The target is a transferase from Desulfovibrio, or possibly one domain of it.

Target sequence: MGVVIVGNSGAARECYWLLRVAREADAATPPFKGFLAWQGYAGQLCELARFSLGSSEDYQPAHDDLFVIGIGKPALRLAVYTWLKALKASFYTLRHPNVYVCPSATVGEANIFQRDCAVQANASIGNANFFNGGVIVGHDAVVGDGNTFNLHTGISGHVRLGDANQVAPWCLFLEHVKVGNWNVFAPGTVVYKGCKDHCLMTGNPALIEKRYPSVKAEGGSRV

Starting minibinder sequence: DDEEFLEAMLEVLENMVSPDDEEAVRMLREFERLFNSGDTSPANYRKAIKLFFKAISYLVEQDQ

Backbone model:
Amino acid sequence: MGVVIVGNSGAARECYWLLRVAREADAATPPFKGFLAWQGYAGQLCELARFSLGSSEDYQPAHDDLFVIGIGKPALRLAVYTWLKALKASFYTLRHPNVYVCPSATVGEANIFQRDCAVQANASIGNANFFNGGVIVGHDAVVGDGNTFNLHTGISGHVRLGDANQVAPWCLFLEHVKVGNWNVFAPGTVVYKGCKDHCLMTGNPALIEKRYPSVKAEGGSRV
Amino acid sequence: DDEEFLEAMLEVLENMVSPDDEEAVRMLREFERLFNSGDTSPANYRKAIKLFFKAISYLVEQDQ
Repeated sequence: MGVVIVGNSGAARECYWLLRVAREADAATPPFKGFLAWQGYAGQLCELARFSLGSSEDYQPAHDDLFVIGIGKPALRLAVYTWLKALKASFYTLRHPNVYVCPSATVGEANIFQRDCAVQANASIGNANFFNGGVIVGHDAVVGDGNTFNLHTGISGHVRLGDANQVAPWCLFLEHVKVGNWNVFAPGTVVYKGCKDHCLMTGNPALIEKRYPSVKAEGGSRV
Repeated sequence: DDEEFLEAMLEVLENMVSPDDEEAVRMLREFERLFNSGDTSPANYRKAIKLFFKAISYLVEQDQ
């Protein structure tokens, strides 16, 4: 049984050291096995490159591999999760020893919680999310899949957040706010009213600064 | 379940690809064509996976 970290950048290096901290605190924590990356994904593992297991697209998961997706970008981490899930891979939710998760909360697979995170009562968290240091998920909040919440972001009670959102440091989502998918929030954004999909939000109070075009937003037409 | 997997990967690409990025649209259409071909061989599957990650790598570089 071993933890395989997918990624070859800063997020992957942070996952390696987080796993090491978790193992120092609890020897039952699964041991590190190695890193995987794919062809074309530029690497900055530095001295950790010696632990490479090769290319992700050629790797056959062992039955006792536990995957951690050490990728900061929401879209890329969600893509890797989707691929590994189709291969019936098993995942490990990596968390710092000081992370609080209320027993009444529900947390899916392949999540990453850096130090000082908390998940409050009856919160529901999906899969493949990255919670950087000090992120708080409030009571009864619902968070989807593949989101990145950067340093010290606060998610208030009863907030509903969809998938693949990229949230910069020091953002705050006020109670009952509803946010769709594939949105970007600039640093220090305070969200009083939510947004649907593919929006850039900035400011306090947050406003939609622009909307990102996508093939999906054009109704599935594949022109 | 290969169909669910293919649909999930396609949905990710469709959300990431701007219709104004001709190179990205071309990669998306090539990915889509591989799955519409009806070829379920392991070789075609590996080809689709490589194309998917090539497209994702391109898009990540553009999103700097």

All structures and binding outcomes here were computed from models of the complex, not measured.

## Candidate 1: Leu10 and Phe53

The binder received tyrosine in place of Leu10 and tryptophan in place of Phe53. Leu10, in helix 1, had only grazed the target's Arg222, while Phe53, in helix 3, lay against Trp38, Val80 and Trp83.

The modelled interaction got much stronger, and this became the parent. Tyr10 found no lasting partner. Trp53 kept the target's tryptophans, exchanged Val80 for Gln39 and Glu57, and hydrogen-bonded to Ser56. Helix 1 also gained contacts with the target's Ala86 and Lys88. The larger ring and its NH donor probably mattered most, though neither mutation was tested alone.

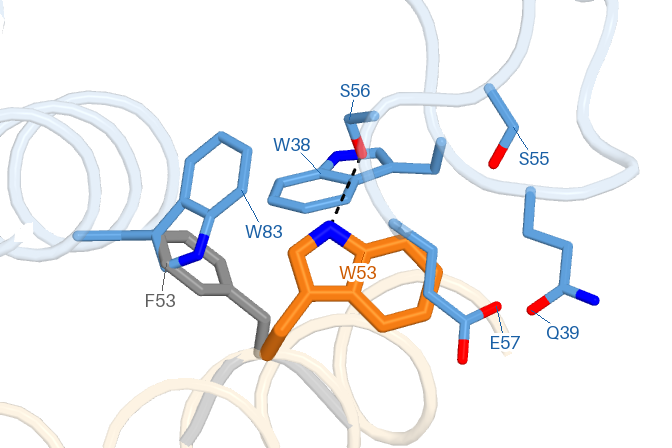
Tryptophan in place of Phe53 near target Trp38, Ser56 and Trp83, with the old binder overlaid on the new pose (old side chain gray, new orange, target residues blue). In every panel, a dashed line is a polar contact in that particular model; only those that persist from model to model count as bonds in the text.

## Candidate 2: Tyr45

Next came leucine in place of Tyr45, a helix 3 residue that rested on the target's Ala86 and hydrogen-bonded to its backbone.

The score was essentially unchanged, and the parent stayed. Leucine made no hydrogen bond and hardly reached Ala86, suggesting that this contact contributed little.

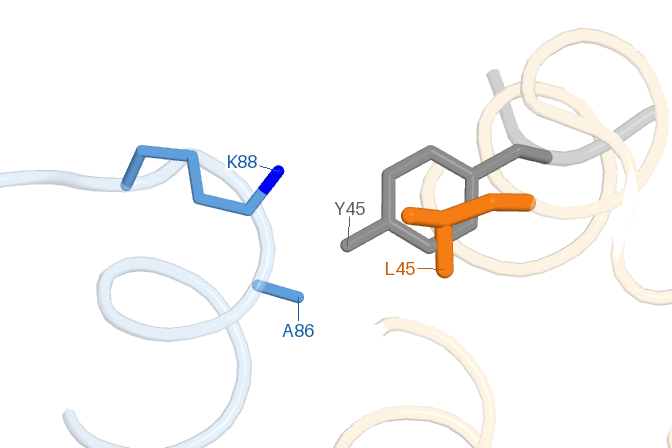
Leucine in place of Tyr45, beside target Ala86 and Lys88.

## Candidate 3: Met16 and Val17

This candidate had isoleucine in place of both Met16 and Val17. Met16 ended helix 1 against the target's Ala75 and Trp182. Val17, in the following loop, touched the target's Val215 and shared a backbone hydrogen bond with it.

The pair was predicted to destabilize the complex greatly and was dropped. Both isoleucines kept those contacts, while binder Tyr10 gained Arg222 and Tyr45 slipped off Ala86. The contacts do not explain so large a loss.

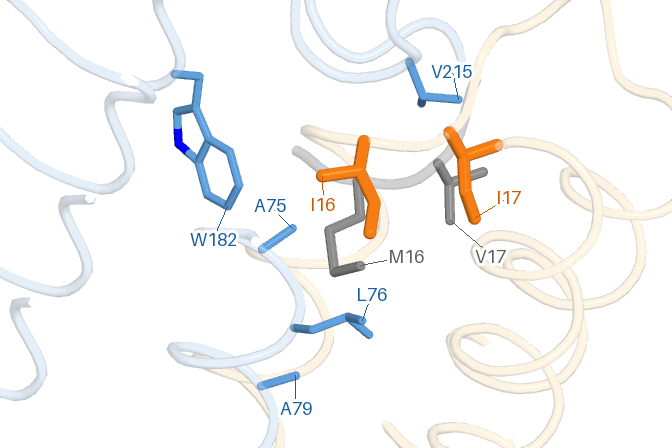
Isoleucine in place of Met16 and Val17, with target Ala75, Trp182 and Val215.

## Candidate 4: Phe52

The mutation was tyrosine in place of Phe52, whose ring in helix 3 lay on the target's Ala79, Thr82 and Trp83.

The candidate was superior by the score and took over as parent. The ring left Thr82 but stayed on Ala79 and Trp83, and a hydrogen bond formed to the Ala79 backbone. The added hydroxyl likely supplied a polar anchor while preserving most of the aromatic fit.

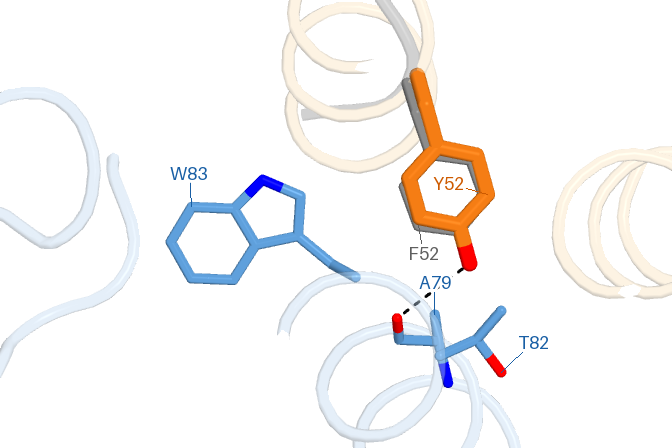
Tyrosine in place of Phe52, with target Ala79, Thr82 and Trp83.

## Candidate 5: Arg29

Helix 2 took glutamate in place of Arg29, which in the parent only brushed the target's Val215.

The modelled interaction held about level, so the parent was kept. Glu29 made no persistent contact with the target, which probably explains why reversing the charge mattered so little.

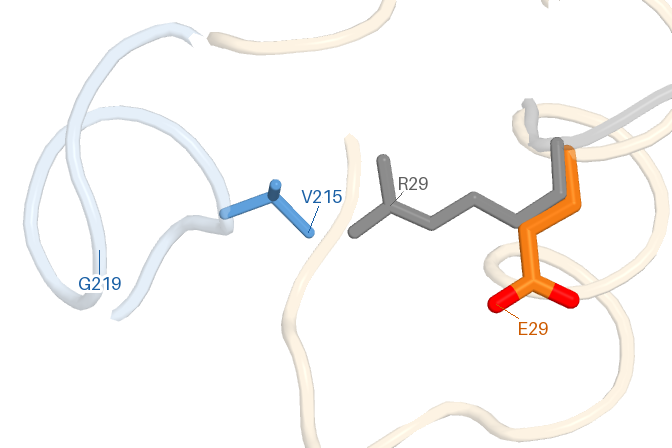
Glutamate in place of Arg29, with target Val215 and Gly219.

## Candidate 6: Phe5 and Met16

Helix 1 was given glutamate in place of Phe5 and asparagine in place of Met16. Phe5 had covered the target's Lys85, Ala86 and Lys88, and Met16 had bridged Ala75 and Trp182.

The result was inferior by the score and was set aside. Glu5 lost Lys88 and Asn16 lost Ala75. Binder Glu14 also gave up its backbone hydrogen bonds to Val215 and Lys216 and its salt bridge to Lys216, although helix 3 gained some contacts. Making both hydrophobic residues polar may have loosened helix 1, but their effects cannot be separated.

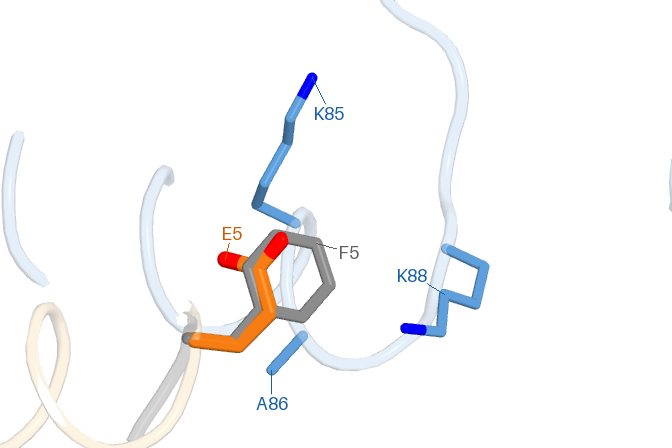
Glutamate in place of Phe5, with target Lys85, Ala86 and Lys88.

## Candidate 7: Asp2

Near the binder's N-terminus, glutamate went in place of Asp2, which formed a salt bridge with the target's Lys88.

Predicted stability hardly moved, and the parent remained. Glu2 made the same bridge, so the flexible lysine apparently accommodated either length of acid.

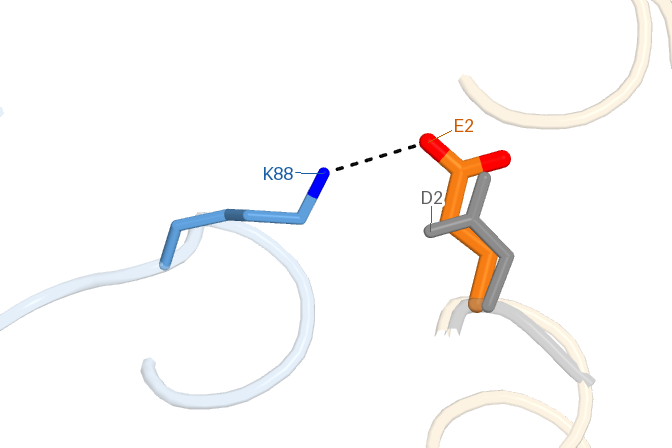
Glutamate in place of Asp2, beside target Lys88.

## Candidate 8: Val17 and Tyr52

This candidate combined leucine in place of Val17 with tryptophan in place of Tyr52. The valine had nestled against the target's Val215, and the tyrosine had touched Ala79 and Trp83 and bonded to the Ala79 backbone.

The modelled interaction became far weaker, and neither mutation was kept. Leu17 retained its backbone hydrogen bond but no longer packed against Val215. Trp52 still touched Ala79 but lost the hydrogen bond and Trp83. Binder Phe5 also lost Lys88, Met9 lost Ala86, and Tyr45 lost its bond to Ala86. Either larger side chain could have disturbed the fit.

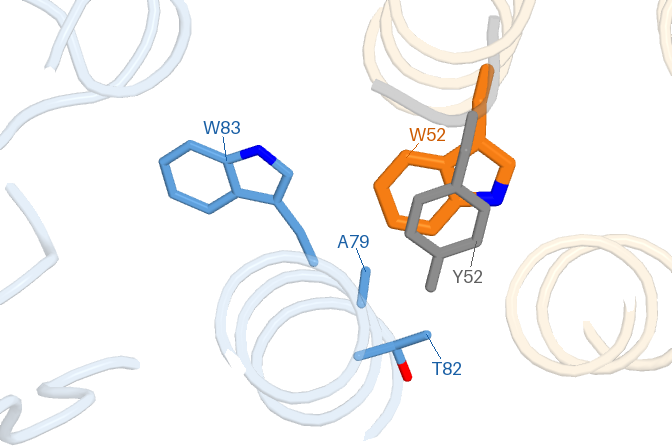
Tryptophan in place of Tyr52, with target Ala79, Thr82 and Trp83.

## Candidate 9: Glu14

Helix 1 carried leucine in place of Glu14. The glutamate had lain along the target's Lys216 and formed a salt bridge with it, while its backbone hydrogen-bonded to those of Val215 and Lys216.

The score was about even, leaving the parent in place. Leucine kept the backbone bonds and touched both residues. Either the salt bridge was worth little or the new hydrophobic contact made up for it.

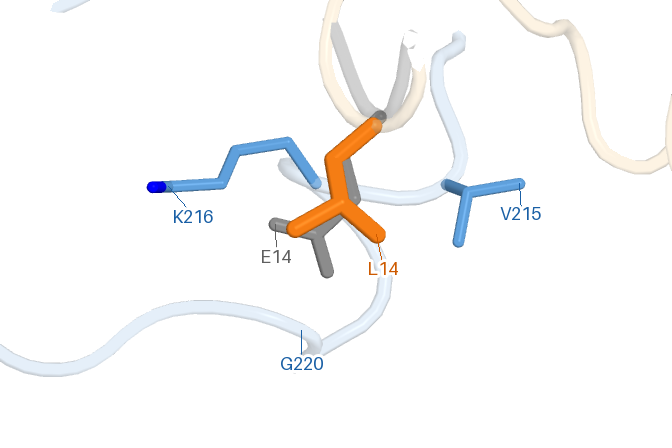
Leucine in place of Glu14, with target Val215 and Lys216.

## Candidate 10: Val17 and Pro19

The loop after helix 1 received aspartate in place of Val17 and leucine in place of Pro19. Val17 had paired with the target's Val215, and Pro19 had sat along Pro213, Ser214, Val215 and Glu218.

These mutations were predicted to destabilize the complex severely and were discarded. No reliable binding arrangement emerged, so new contacts could not be assigned. A charge beside hydrophobic Val215, the loss of proline's rigidity, or both could have been responsible.

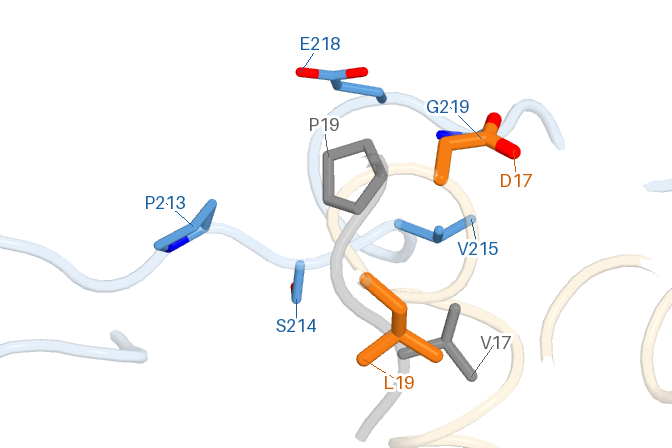
Aspartate in place of Val17 and leucine in place of Pro19, overlaid on the parent's pose near target Pro213, Ser214 and Val215.

## Candidate 11: Ala8

Here threonine stood in place of Ala8, a helix 1 residue just within reach of the target's Thr82.

The modelled interaction got weaker, and the parent was retained. Thr8 settled against Thr82, as did binder Tyr52, and Asp63 gained packing with the target's Lys73, but Ser57 lost its hydrogen bond to Trp38. Threonine's branched side chain suits helices less well than alanine and may have shifted the binder despite the added contacts.

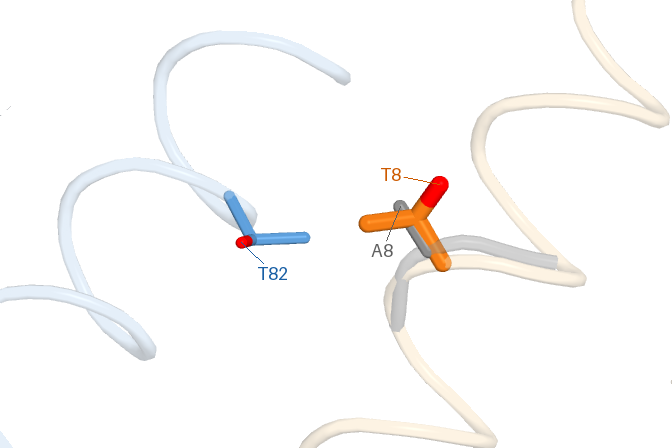
Threonine in place of Ala8, beside target Thr82.

## Candidate 12: Lys50

Helix 3 took tyrosine in place of Lys50, which had no consistent partner on the target.

The candidate was comparable by the score and was not adopted. The ring only skimmed the target's Glu57, probably too lightly to matter.

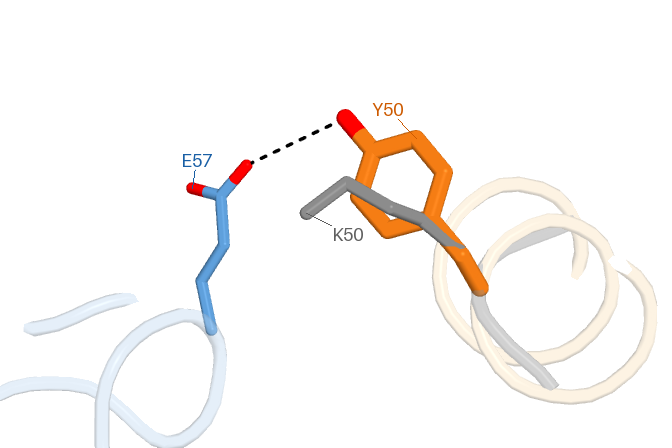
Tyrosine in place of Lys50, near target Glu57.

## Candidate 13: Asn15 and Ile49

The mutations were threonine in place of Asn15 and valine in place of Ile49. Asn15, in helix 1, fitted among the target's Trp182, His198 and Lys216 and hydrogen-bonded to His198. Ile49, in helix 3, leaned on Ala86 and Leu87.

This candidate was far inferior by the score and went no further. Thr15 kept only Trp182, and Val49 made merely glancing contact with Trp83, Ala86 and Leu87. Binder Val12 also lost Leu78, and Glu14 lost its salt bridge to Lys216. Both replacements seemed to lack the necessary reach, though either could have dominated.

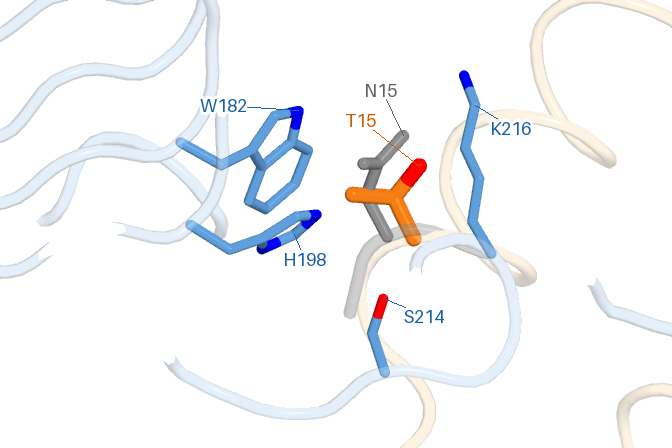
Threonine in place of Asn15, with target Trp182, His198 and Lys216.

## Candidate 14: Ser18 and Ser57

The binder had aspartate in place of both Ser18 and Ser57. Ser18, in the loop, lightly touched the target's Pro213, Ser214 and Val215, while Ser57, in helix 3, hydrogen-bonded to Trp38.

The modelled interaction weakened sharply, and the parent stood. Asp18 lay against Pro213, and Asp57 met Gln39 without bonding to Trp38. Binder Trp53 also lost its hydrogen bond to Ser56. The lost bonds and the cost of desolvating new charges are plausible causes, but neither site was tested alone.

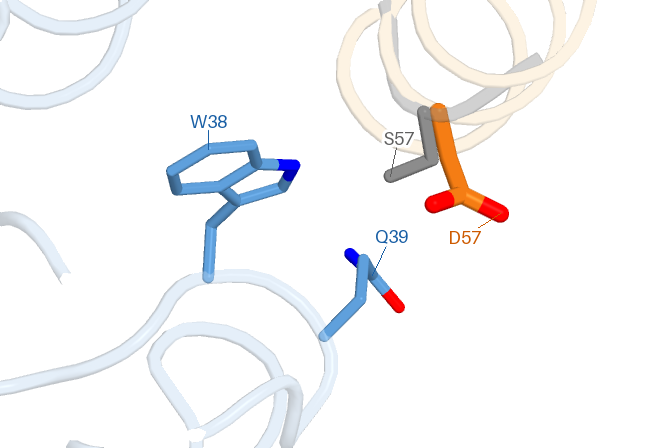
Aspartate in place of Ser57, with target Trp38 and Gln39.

## Candidate 15: Trp53

This candidate had tyrosine in place of Trp53, which contacted the target's Trp38, Gln39, Glu57 and Trp83 and hydrogen-bonded to Ser56.

The mutation was predicted to stabilize the complex and was kept. Tyr53 preserved those contacts, fitted against Ser56 and added hydrogen bonds to the backbones of Gln39 and Glu57. Binder Ser57 now touched Gln39 and bonded to its backbone, while Pro19 lost Val215. A hydroxyl can both donate and accept hydrogen bonds, which likely suited this partly polar site better than tryptophan's donor-only NH.

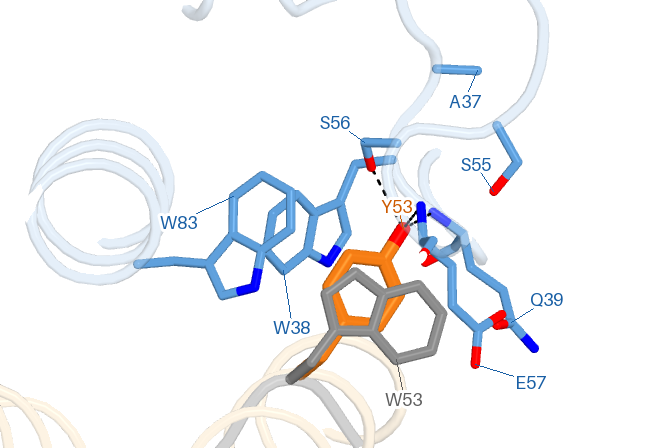
Tyrosine in place of Trp53, with target Trp38, Gln39, Ser56, Glu57 and Trp83.

## What the predictions favor

The best design was candidate 15, far superior to the start by the score, with a confidently modelled interface. It carried tyrosine in place of Leu10, Phe52 and Phe53.

Final sequence: DDEEFLEAMYEVLENMVSPDDEEAVRMLREFERLFNSGDTSPANYRKAIKLYYKAISYLVEQDQ

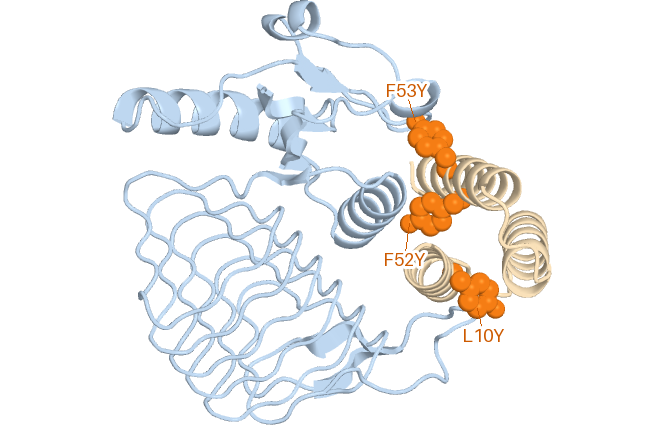
The whole final complex, with the target pale blue, the binder pale orange and side chains that differ from the start as orange spheres.

The predictions most clearly favor aromatic rings with hydrogen-bonding tips on the binder's helix 3. Tyr52 suits the target's Ala79 and Trp83, and Tyr53 suits the site between Trp38 and Trp83 with its polar neighbors Gln39, Ser56 and Glu57. Tyr10 was carried along without evidence of its own value.

The models also favor keeping the binder's hydrophobic Phe5 and Ile49 near the target's Ala86, Met16 against Ala75 and Trp182, Asn15 bonded to His198, and a small, neutral Ser57 beside Trp38. Backbone pairing with the target's Val215 and Lys216, through binder positions 14 and 17, appears worth preserving, as does the loop's Val17, Ser18 and Pro19 sequence. Most of this advice rests on paired mutations, so individual contributions remain uncertain.

Binder positions 2, 14, 29, 45 and 50 each tolerated the substitution tried. The predictions argue against threonine at position 8 and, more tentatively, against extra bulk at 17 or 52, shorter side chains at 15 or 49, and acids at 5, 17, 18 or 57.